# Side chains at the interface: a minibinder for an NMDAR2C subunit

The starting design is a helical minibinder of 73 residues. Its target is a Verrucomicrobiae protein annotated as an N-methyl-D-aspartate receptor NMDAR2C subunit, possibly a single domain of it.

Target sequence: MIARPDTILSNYMQKRLISWCQEQGAGIGAAASLADELFERHEEPHRFYHHLGHIASSLAELDLHARNHALLEGAIWFHDVIYDPTRNDNETASIRWFLEKTTGWIDRSAGERISRLIQATDFRQAPEDSPEAALMVDIDLAILSAGAEEYEAYARAIRLEYRHVADEAFREGRAKVMAHFLSGPIYRTIGFLPREERARQNITHELARLANR

Starting design: MTMIVRLLTIIYFDEIKEMGLSPEENKEKLEEAFEMAYEYDKEQGGTSTKEEFREEFEEFLKMYLEEVEKEKQ

The predicted pose of the binder on its target:
């Protein structure tokens, strides 16, 4: 399955989030309280993919492609903070949570830009046209170009998150999402373009499995 | 190399870089970091052979070093 961070990595990540909050204007108490709640939400038992392991991977991709980018880092931390697979508004709910928890200390411009980056991860909407949004989406889609075994672990984790959905309905919905990714470029930024072919191979392989049962 | 291991690898590399070691000491520490990252990957369910993992580890760090050097410009 897709792993969650152990204690060592989790402690690093929590310190990093607290530091990010303070750099954005939070006092230490507000930063610590936000970090505790964000971590608690990402440890919810219904999260088989959309947990702290996904955040850890996204932070690594950020450090690889746009190290020290504060707005992208913020979007990464908050973009899945609300994740309920029975809902269709998780990104909007995550933005609301972000703005509520940062009220009183985050700069208005930073709050608006982070919110737009979070919104960009909603693939049901038209693509955002900014370089930062393109990179945010590429980072969020980095799993699609993973090695074949890790991609399969990801696909199984998604099935488990949607275990309330009957198999036929899940297969049809998942196939529609995957076909949508194939209908155009998967990645948009220079750093991710070399990964396009592997991502397309992984998705094509999954579509074949979905068709065969 | 599983995705969760990538952040840990960055952490190890940054710590070694801050030590200011000689080239020989630096090589030794990077080998220790490789071994720790490989064992962590296995504990997290990674299925790469040691040889496959080394290739991925070295490629990932090469890319990260390039990004770090861009920031110095």
């Amino acid at each position: 399955m897709i792993a969650r961070p152990d204690t060592i990595l989790s402690n690093y990540m929590q310190k990093r989030l607290i530091s990010w909050c303070q750099e954005q204007g939070a006092g230490i108490g507000a930063a610590a309280s936000l970090a505790d709640e964000l971590f608690e939400r990402h440890e919810e038992p219904h999260r088989f993919y959309h947990h702290l392991g996904h955040i850890a991977s996204s932070l690594a991709e950020l450090d690889l492609h746009a190290r020290n980018h504060a707005l992208l880092e913020g979007a990464i931390w908050f973009h899945d903070v609300i994740y309920d697979p029975t809902r269709n508004d998780n990104e909007t709910a995550s933005i609301r949570w972000f703005l509520e928890k940062t009220t009183g200390w985050i700069d208005r411009s930073a709050g608006e830009r982070i919110s737009r980056l979070i919104q960009a991860t909603d693939f049901r909407q038209a693509p955002e046209d900014s370089p930062e949004a393109a990179l945010m989406v590429d980072i969020d889609l980095a799993i699609l170009s993973a090695g074949a075994e890790e991609y399969e672990a990801y696909a199984r984790a998604i099935r488990l998150e949607y275990r309330h959905v009957a198999d036929e309905a899940f297969r049809e919905g998942r196939a529609k999402v995957m076909a949508h990714f194939l209908s155009g470029p998967i990645y948009r930024t220079i750093g991710f373009l070399p990964r396009e072919e592997r991502a397309r191979q992984n998705i094509t392989h999954e579509l074949a499995r979905l068709a065969n049962r | 190399m599983t995705m969760i291991v990538r952040l840990l690898t960055i952490i190890y590399f940054d710590e070694i870089k801050e030590m200011g070691l000689s080239p020989e000491e630096n090589k030794e520490k990077l080998e220790e970091a490789f071994e720790m990252a490989y064992e962590y990957d296995k504990e997290q369910g990674g299925t790469s052979t040691k040889e496959e993992f080394r290739e991925e580890f070295e490629e990932f760090l090469k890319m990260y070093l390039e990004e770090v050097e861009k920031e110095k410009q």

The binder's first helix lies at the center of the interface, with L7 nestled among target L9, Y12, M13, A56, L59 and A60. The second helix reaches the target's N-terminal loop, and the third lies along target L64 to N68.

Every structure and outcome here is a computational prediction, not a laboratory measurement. Each step mutates the best binder so far, called the incumbent.

## Step 1: I11L

Binder I11, in the first helix, rests against target Y12. Does it matter which isomer sits here?

Result: The variant is far inferior by the score, and cannot be placed reliably on the target. Leucine matches isoleucine in size and greasiness, so the position of the branch probably matters.

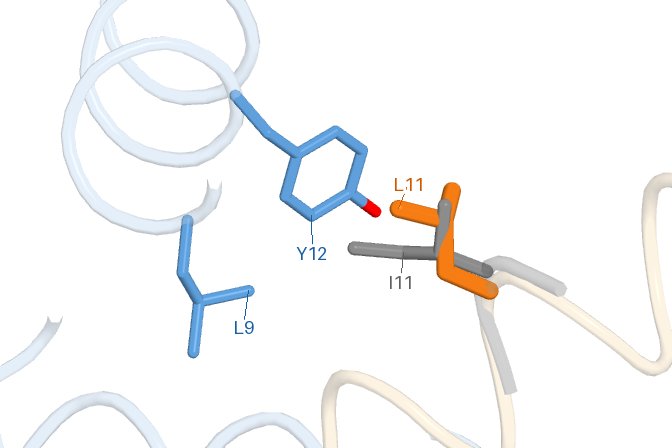
I11L beside target L9 and Y12, with the old side chain gray, the new one orange and target residues blue. Only one of the repeated predictions is pictured each time, with dashes for its possible hydrogen bonds; the text follows the consensus of the predictions, so the two can differ.

## Step 2: I10A/Q44L

Binder I10, in the first helix, touches target A60 and D63, while Q44, in the second, meets target A3. What happens when one shrinks and the other turns nonpolar?

Result: Predicted binding is much weaker, with no dependable arrangement of the complex. Alanine may leave a gap at the interface, though the two mutations cannot be judged separately.

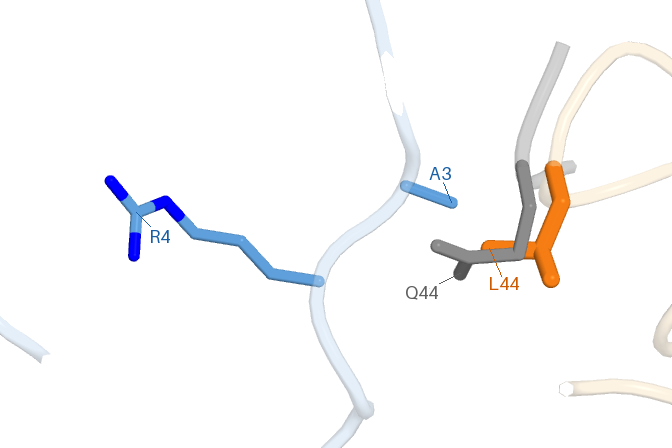
Q44L with target A3 and R4.

## Step 3: T2Y/R6E

Binder T2, in the opening loop, only grazes target E150. Binder R6, in the first helix, forms a salt bridge with target E61 but lies near the positive target R195. How do an added ring and a reversed charge fare?

Result: The calculation strongly disfavors the pair and leaves the binder's position uncertain. Repulsion from target E61 may outweigh any attraction to R195, although the tyrosine could also contribute.

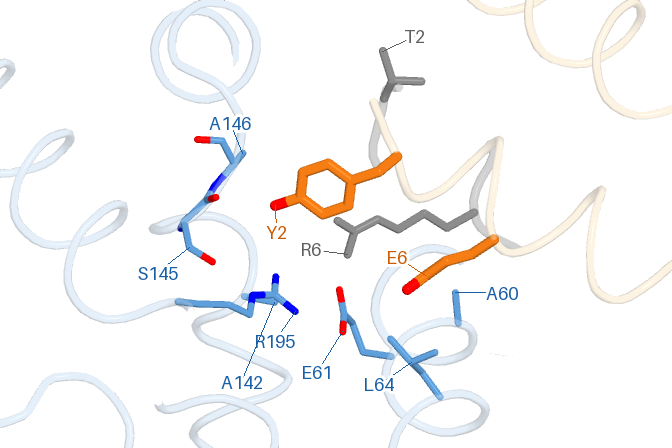
T2Y/R6E laid onto the earlier pose, near target residues including E61, A142 and R195.

## Step 4: T2L

The small, polar binder T2 makes only glancing contact with target E150. What does a leucine do in its place?

Result: The modelled interaction gets much stronger, and T2L joins the incumbent. L2 now lies against target E150. A glutamate has nonpolar carbons beneath its charged tip, and the longer leucine plausibly covers them better.

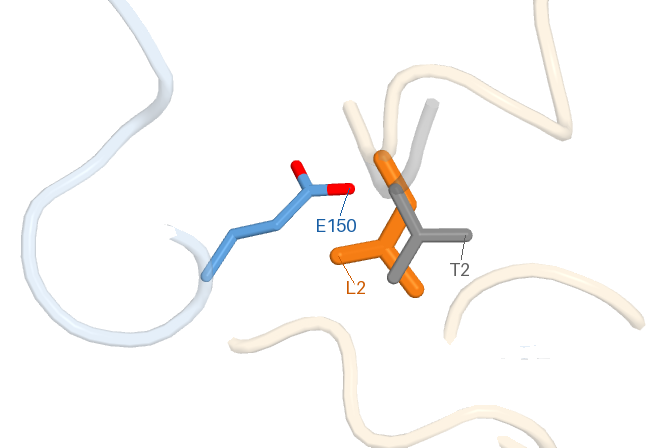
T2L with target E150.

## Step 5: M36E

Binder M36, in the second helix, has no consistent contact with the target. Does a charge here make any difference?

Result: Predicted binding is far weaker, and no trustworthy placement emerges. Interface contacts do not explain this. Methionine may help hold the binder's helices together, where burying a charge would be costly.

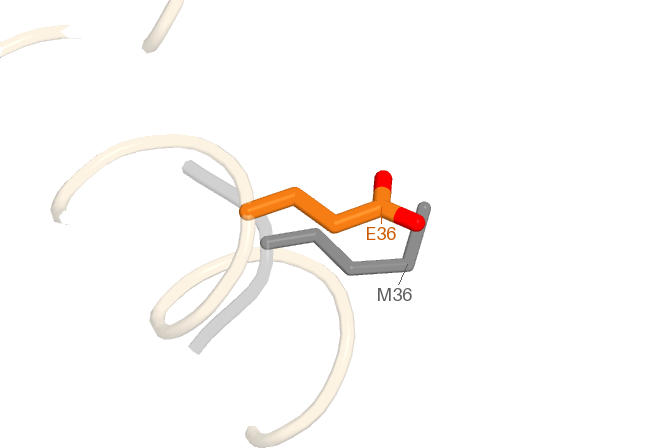
M36E laid onto the earlier pose, with no target residue close enough to draw.

## Step 6: I4W

Binder I4, in the first helix, sits against target A3, R4, P5 and L9, with a backbone hydrogen bond to target S57. How does this site respond to a large aromatic ring?

Result: By the score, tryptophan is greatly inferior. It keeps the hydrogen bond and most neighbors but loses target R4. Binder M3 also loses its packing against target S57 and E61, and binder Q44 leaves target A3, suggesting that the bulk displaces nearby residues.

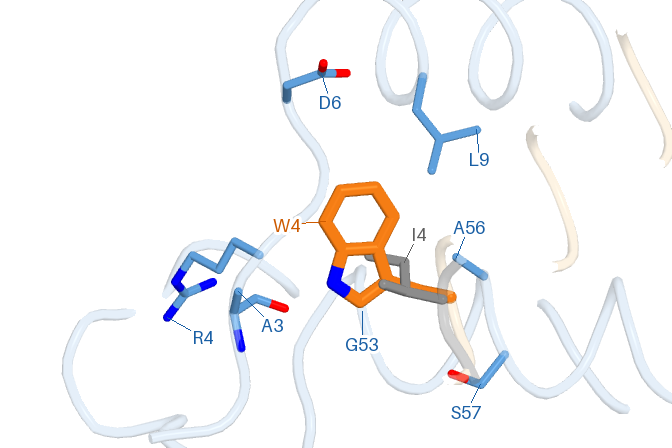
I4W among target residues including A3, R4, L9 and S57.

## Step 7: M3I/I10E

Binder M3, in the first helix, touches target S57, E61, A142, I143 and E150, with a backbone hydrogen bond to E150. Binder I10 meets target A60 and D63. What follows from branching the former and charging the latter?

Result: The modelled interaction gets far weaker, and its geometry is unresolved. A glutamate beside target D63 is likely to be repelled, but either mutation could be responsible.

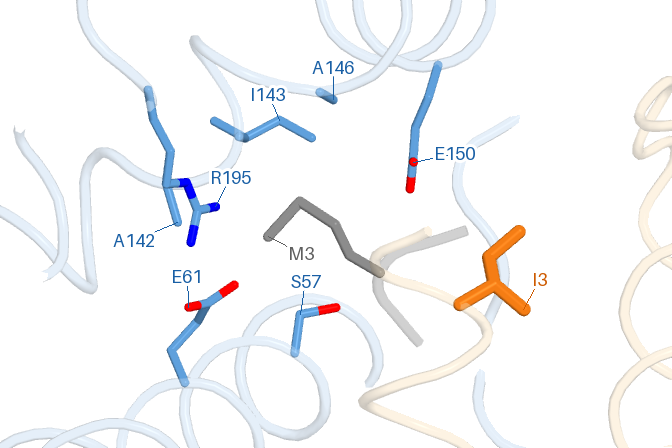
M3I laid onto the earlier pose, near target residues including S57, I143 and E150.

## Step 8: M3L

Binder M3 spans the space between target S57 and E61 on one side and A142, I143 and E150 on the other. Can leucine do the same job?

Result: Leucine is heavily disfavored by the calculation, which finds no convincing fit. Since both residues are hydrophobic, methionine's slender, flexible shape may be what suits this space.

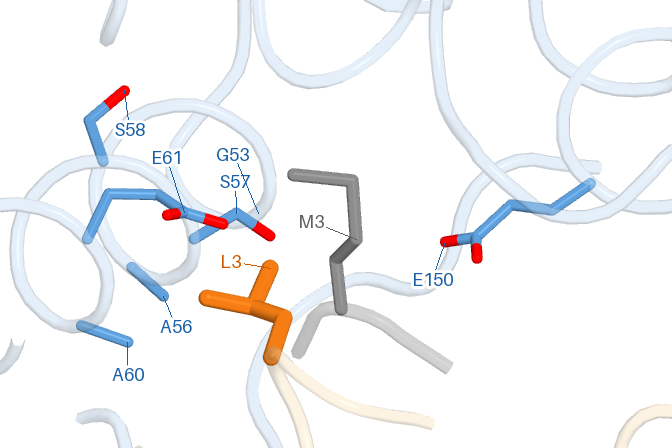
M3L laid onto the earlier pose, near target residues including S57, E61 and E150.

## Step 9: M63Y

In the third helix, binder M63 leans on target L64. How does an aromatic ring compare?

Result: Predicted binding is much weaker, and where the binder sits becomes unclear. A rigid tyrosine may be unable to mold itself around the leucine as methionine can.

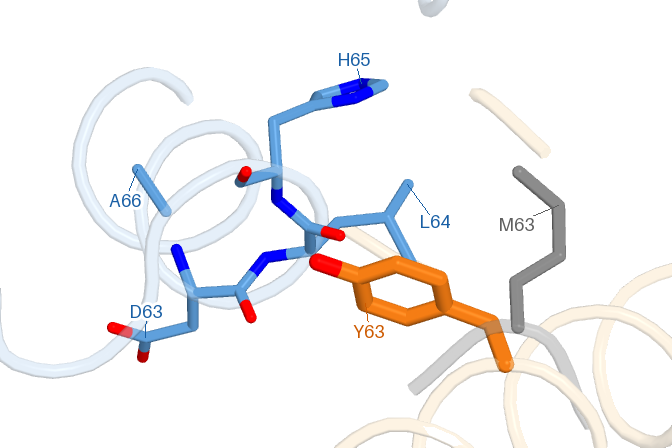
M63Y laid onto the earlier pose, with target D63, L64, H65 and A66.

## Step 10: Y64W

Binder Y64, also in the third helix, contacts target D63 and R67 and hydrogen-bonds to R67. Is one aromatic residue as good as another?

Result: This variant is far inferior by the score and has no reliable docking geometry. Tryptophan is larger and lacks tyrosine's hydroxyl, so crowding or a lost hydrogen bond could be the cause.

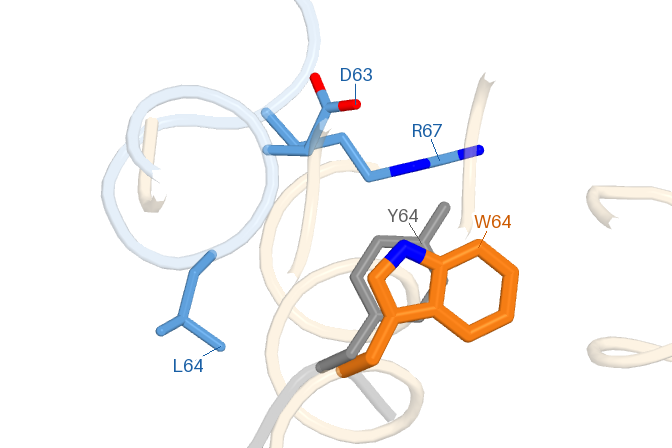
Y64W laid onto the earlier pose, with target D63, L64 and R67.

## Step 11: I4V/F60I

Binder I4 touches target A3, R4, P5 and L9, while F60, in the binder's third helix, touches target L64. What happens when both shrink but stay hydrophobic?

Result: The calculation favors the pair, and both mutations join T2L in the incumbent. V4 keeps only target P5, and I60 still meets target L64. Binder I10 gains target L64, binder M63 gains target H65, and binder D14 forms a salt bridge with target R67. Meanwhile, binder M3 loses target E61 and I143, and binder Y64 loses target D63. The smaller side chains may let the binder settle differently, but neither can be credited alone.

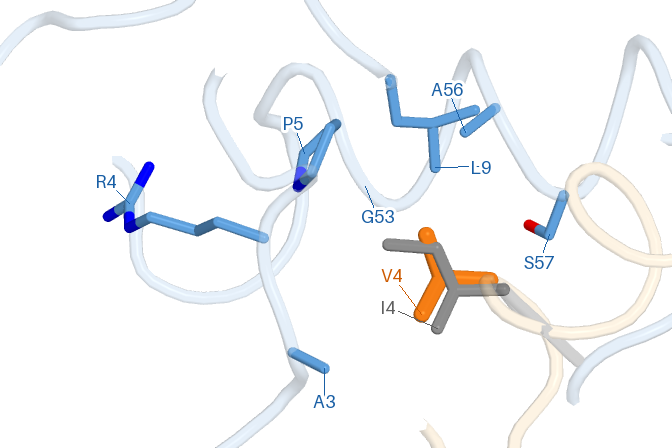
I4V among target residues including A3, R4, P5 and L9.

## Step 12: M3I

Binder M3 now contacts target S57, A142 and E150, retaining the backbone hydrogen bond to E150. How does isoleucine fare as the sole mutation?

Result: The modelled interaction gets weaker. I3 touches target I2, S57 and E150, but lacks the A142 contact and the hydrogen bond. Binder V4 gains target A3, while binder L2 loses target E150. As with leucine, a branched chain seems to fit less well than methionine.

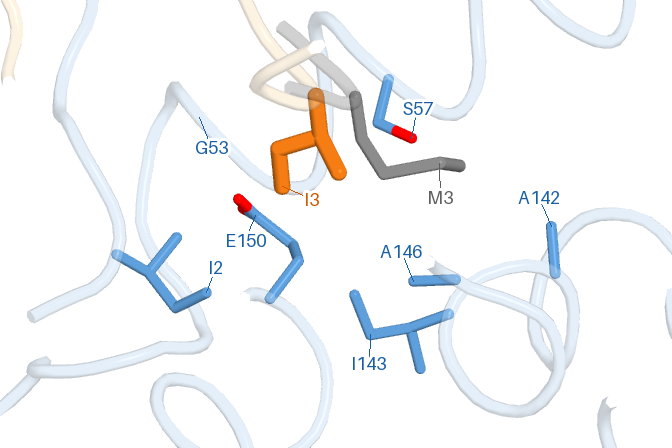
M3I among target residues including I2, S57, A142 and E150.

## Step 13: E71Q

Near the end of the third helix, binder E71 lies against target R67, forms a salt bridge with it and hydrogen-bonds to target N68. How much does its charge matter?

Result: Predicted binding is about the same, so the incumbent keeps E71. Glutamine gives up the salt bridge and the N68 bond, but still touches target R67 and hydrogen-bonds to its backbone, which may compensate.

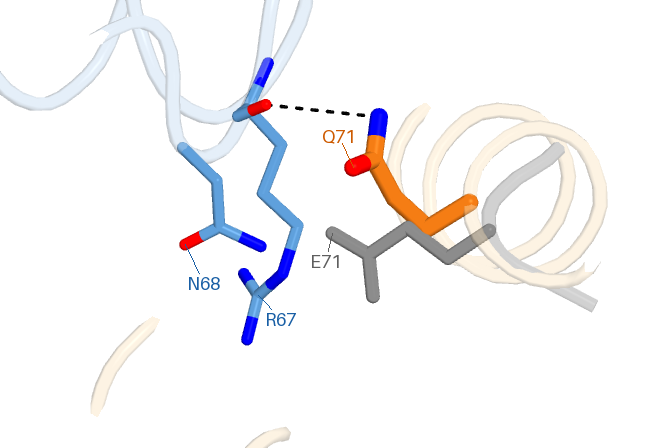
E71Q with target R67 and N68.

## Step 14: D14E

Binder D14, in the first helix, pairs its charge with target R67. What does a longer acidic side chain change?

Result: The two designs are roughly level by the score, and D14 stays. E14 preserves the salt bridge, while binder M3 regains target I143 and binder V4 loses target P5. The flexible arginine can probably accommodate either length.

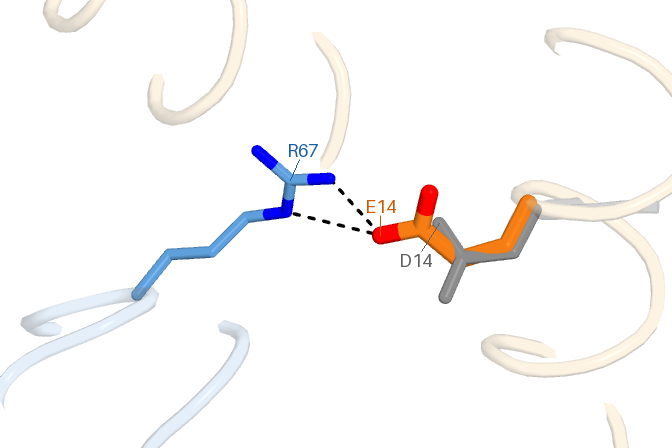
D14E with target R67.

## Step 15: R6Q

Binder R6 has both a salt bridge to target E61 and a like-charged neighbor in target R195. Where does a neutral glutamine leave the balance?

Result: The modelled interaction gets much weaker, with no well-defined complex. Together with the variant carrying R6E, this suggests that the salt bridge is worth more than the nearby repulsion costs.

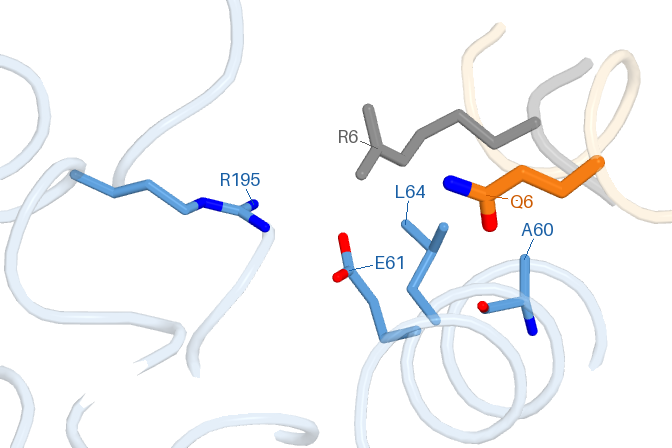
R6Q with target A60, E61, L64 and R195.

## Step 16: Y40I

Binder Y40, in the second helix, rests on target D6 and hydrogen-bonds to both its side chain and its backbone. Can a purely hydrophobic residue serve here?

Result: Isoleucine is strongly disfavored by the calculation, and the binder's placement is in doubt. Shorter and without a hydroxyl, it probably cannot hold the target's loop as tyrosine does.

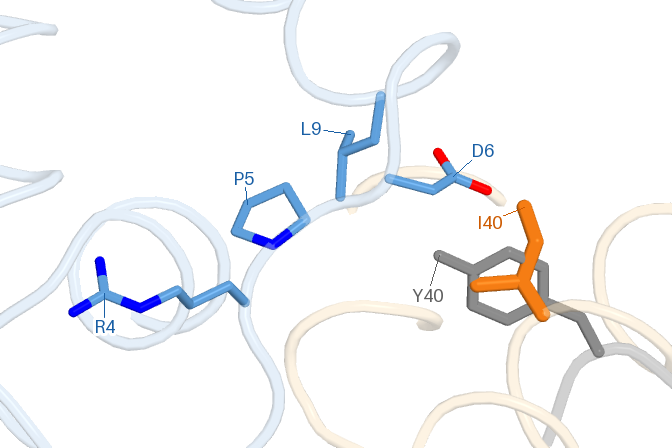
Y40I with target R4, P5, D6 and L9.

## The final design

The best design of the series carries T2L/I4V/F60I. Its predicted binding is far stronger than that of the start, and its interface is modelled with confidence.

Final design: MLMVVRLLTIIYFDEIKEMGLSPEENKEKLEEAFEMAYEYDKEQGGTSTKEEFREEFEEILKMYLEEVEKEKQ

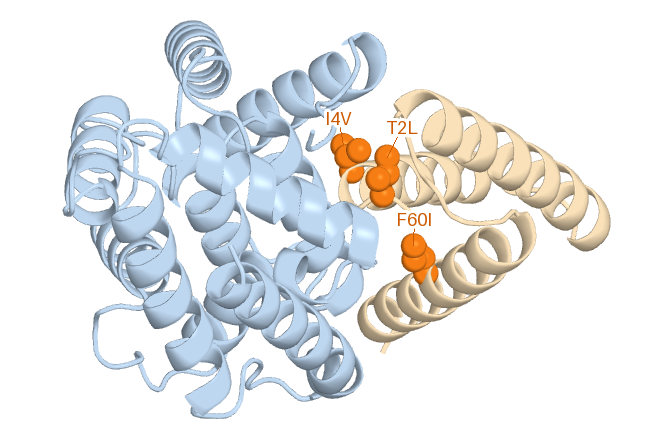
The whole final complex, with the target pale blue, the binder pale orange and the side chains that differ from the start as orange spheres.

## What does this target want from a binder?

The predictions favor a first helix with a closely fitted hydrophobic face: flexible methionine at position 3, isoleucines at 10 and 11, and the central L7, whose role is inferred from contacts alone. Just before that helix, leucine at position 2 adds packing against target E150. Valine at binder position 4 and isoleucine at 60 are favored as a pair, with binder I60 and M63 covering target L64.

Around this face, the calculation prefers binder R6 opposite target E61, binder Y40 bonded to target D6, and an acid of either length at binder position 14 near target R67. Binder position 71 accepts glutamate or glutamine.

The predictions argue against tryptophan at binder positions 4 and 64, tyrosine at 63, branching at 3, leucine at 11, and giving up the polar contacts of R6 or Y40. They also disfavor glutamate at 36, even though that position has no steady contact with the target.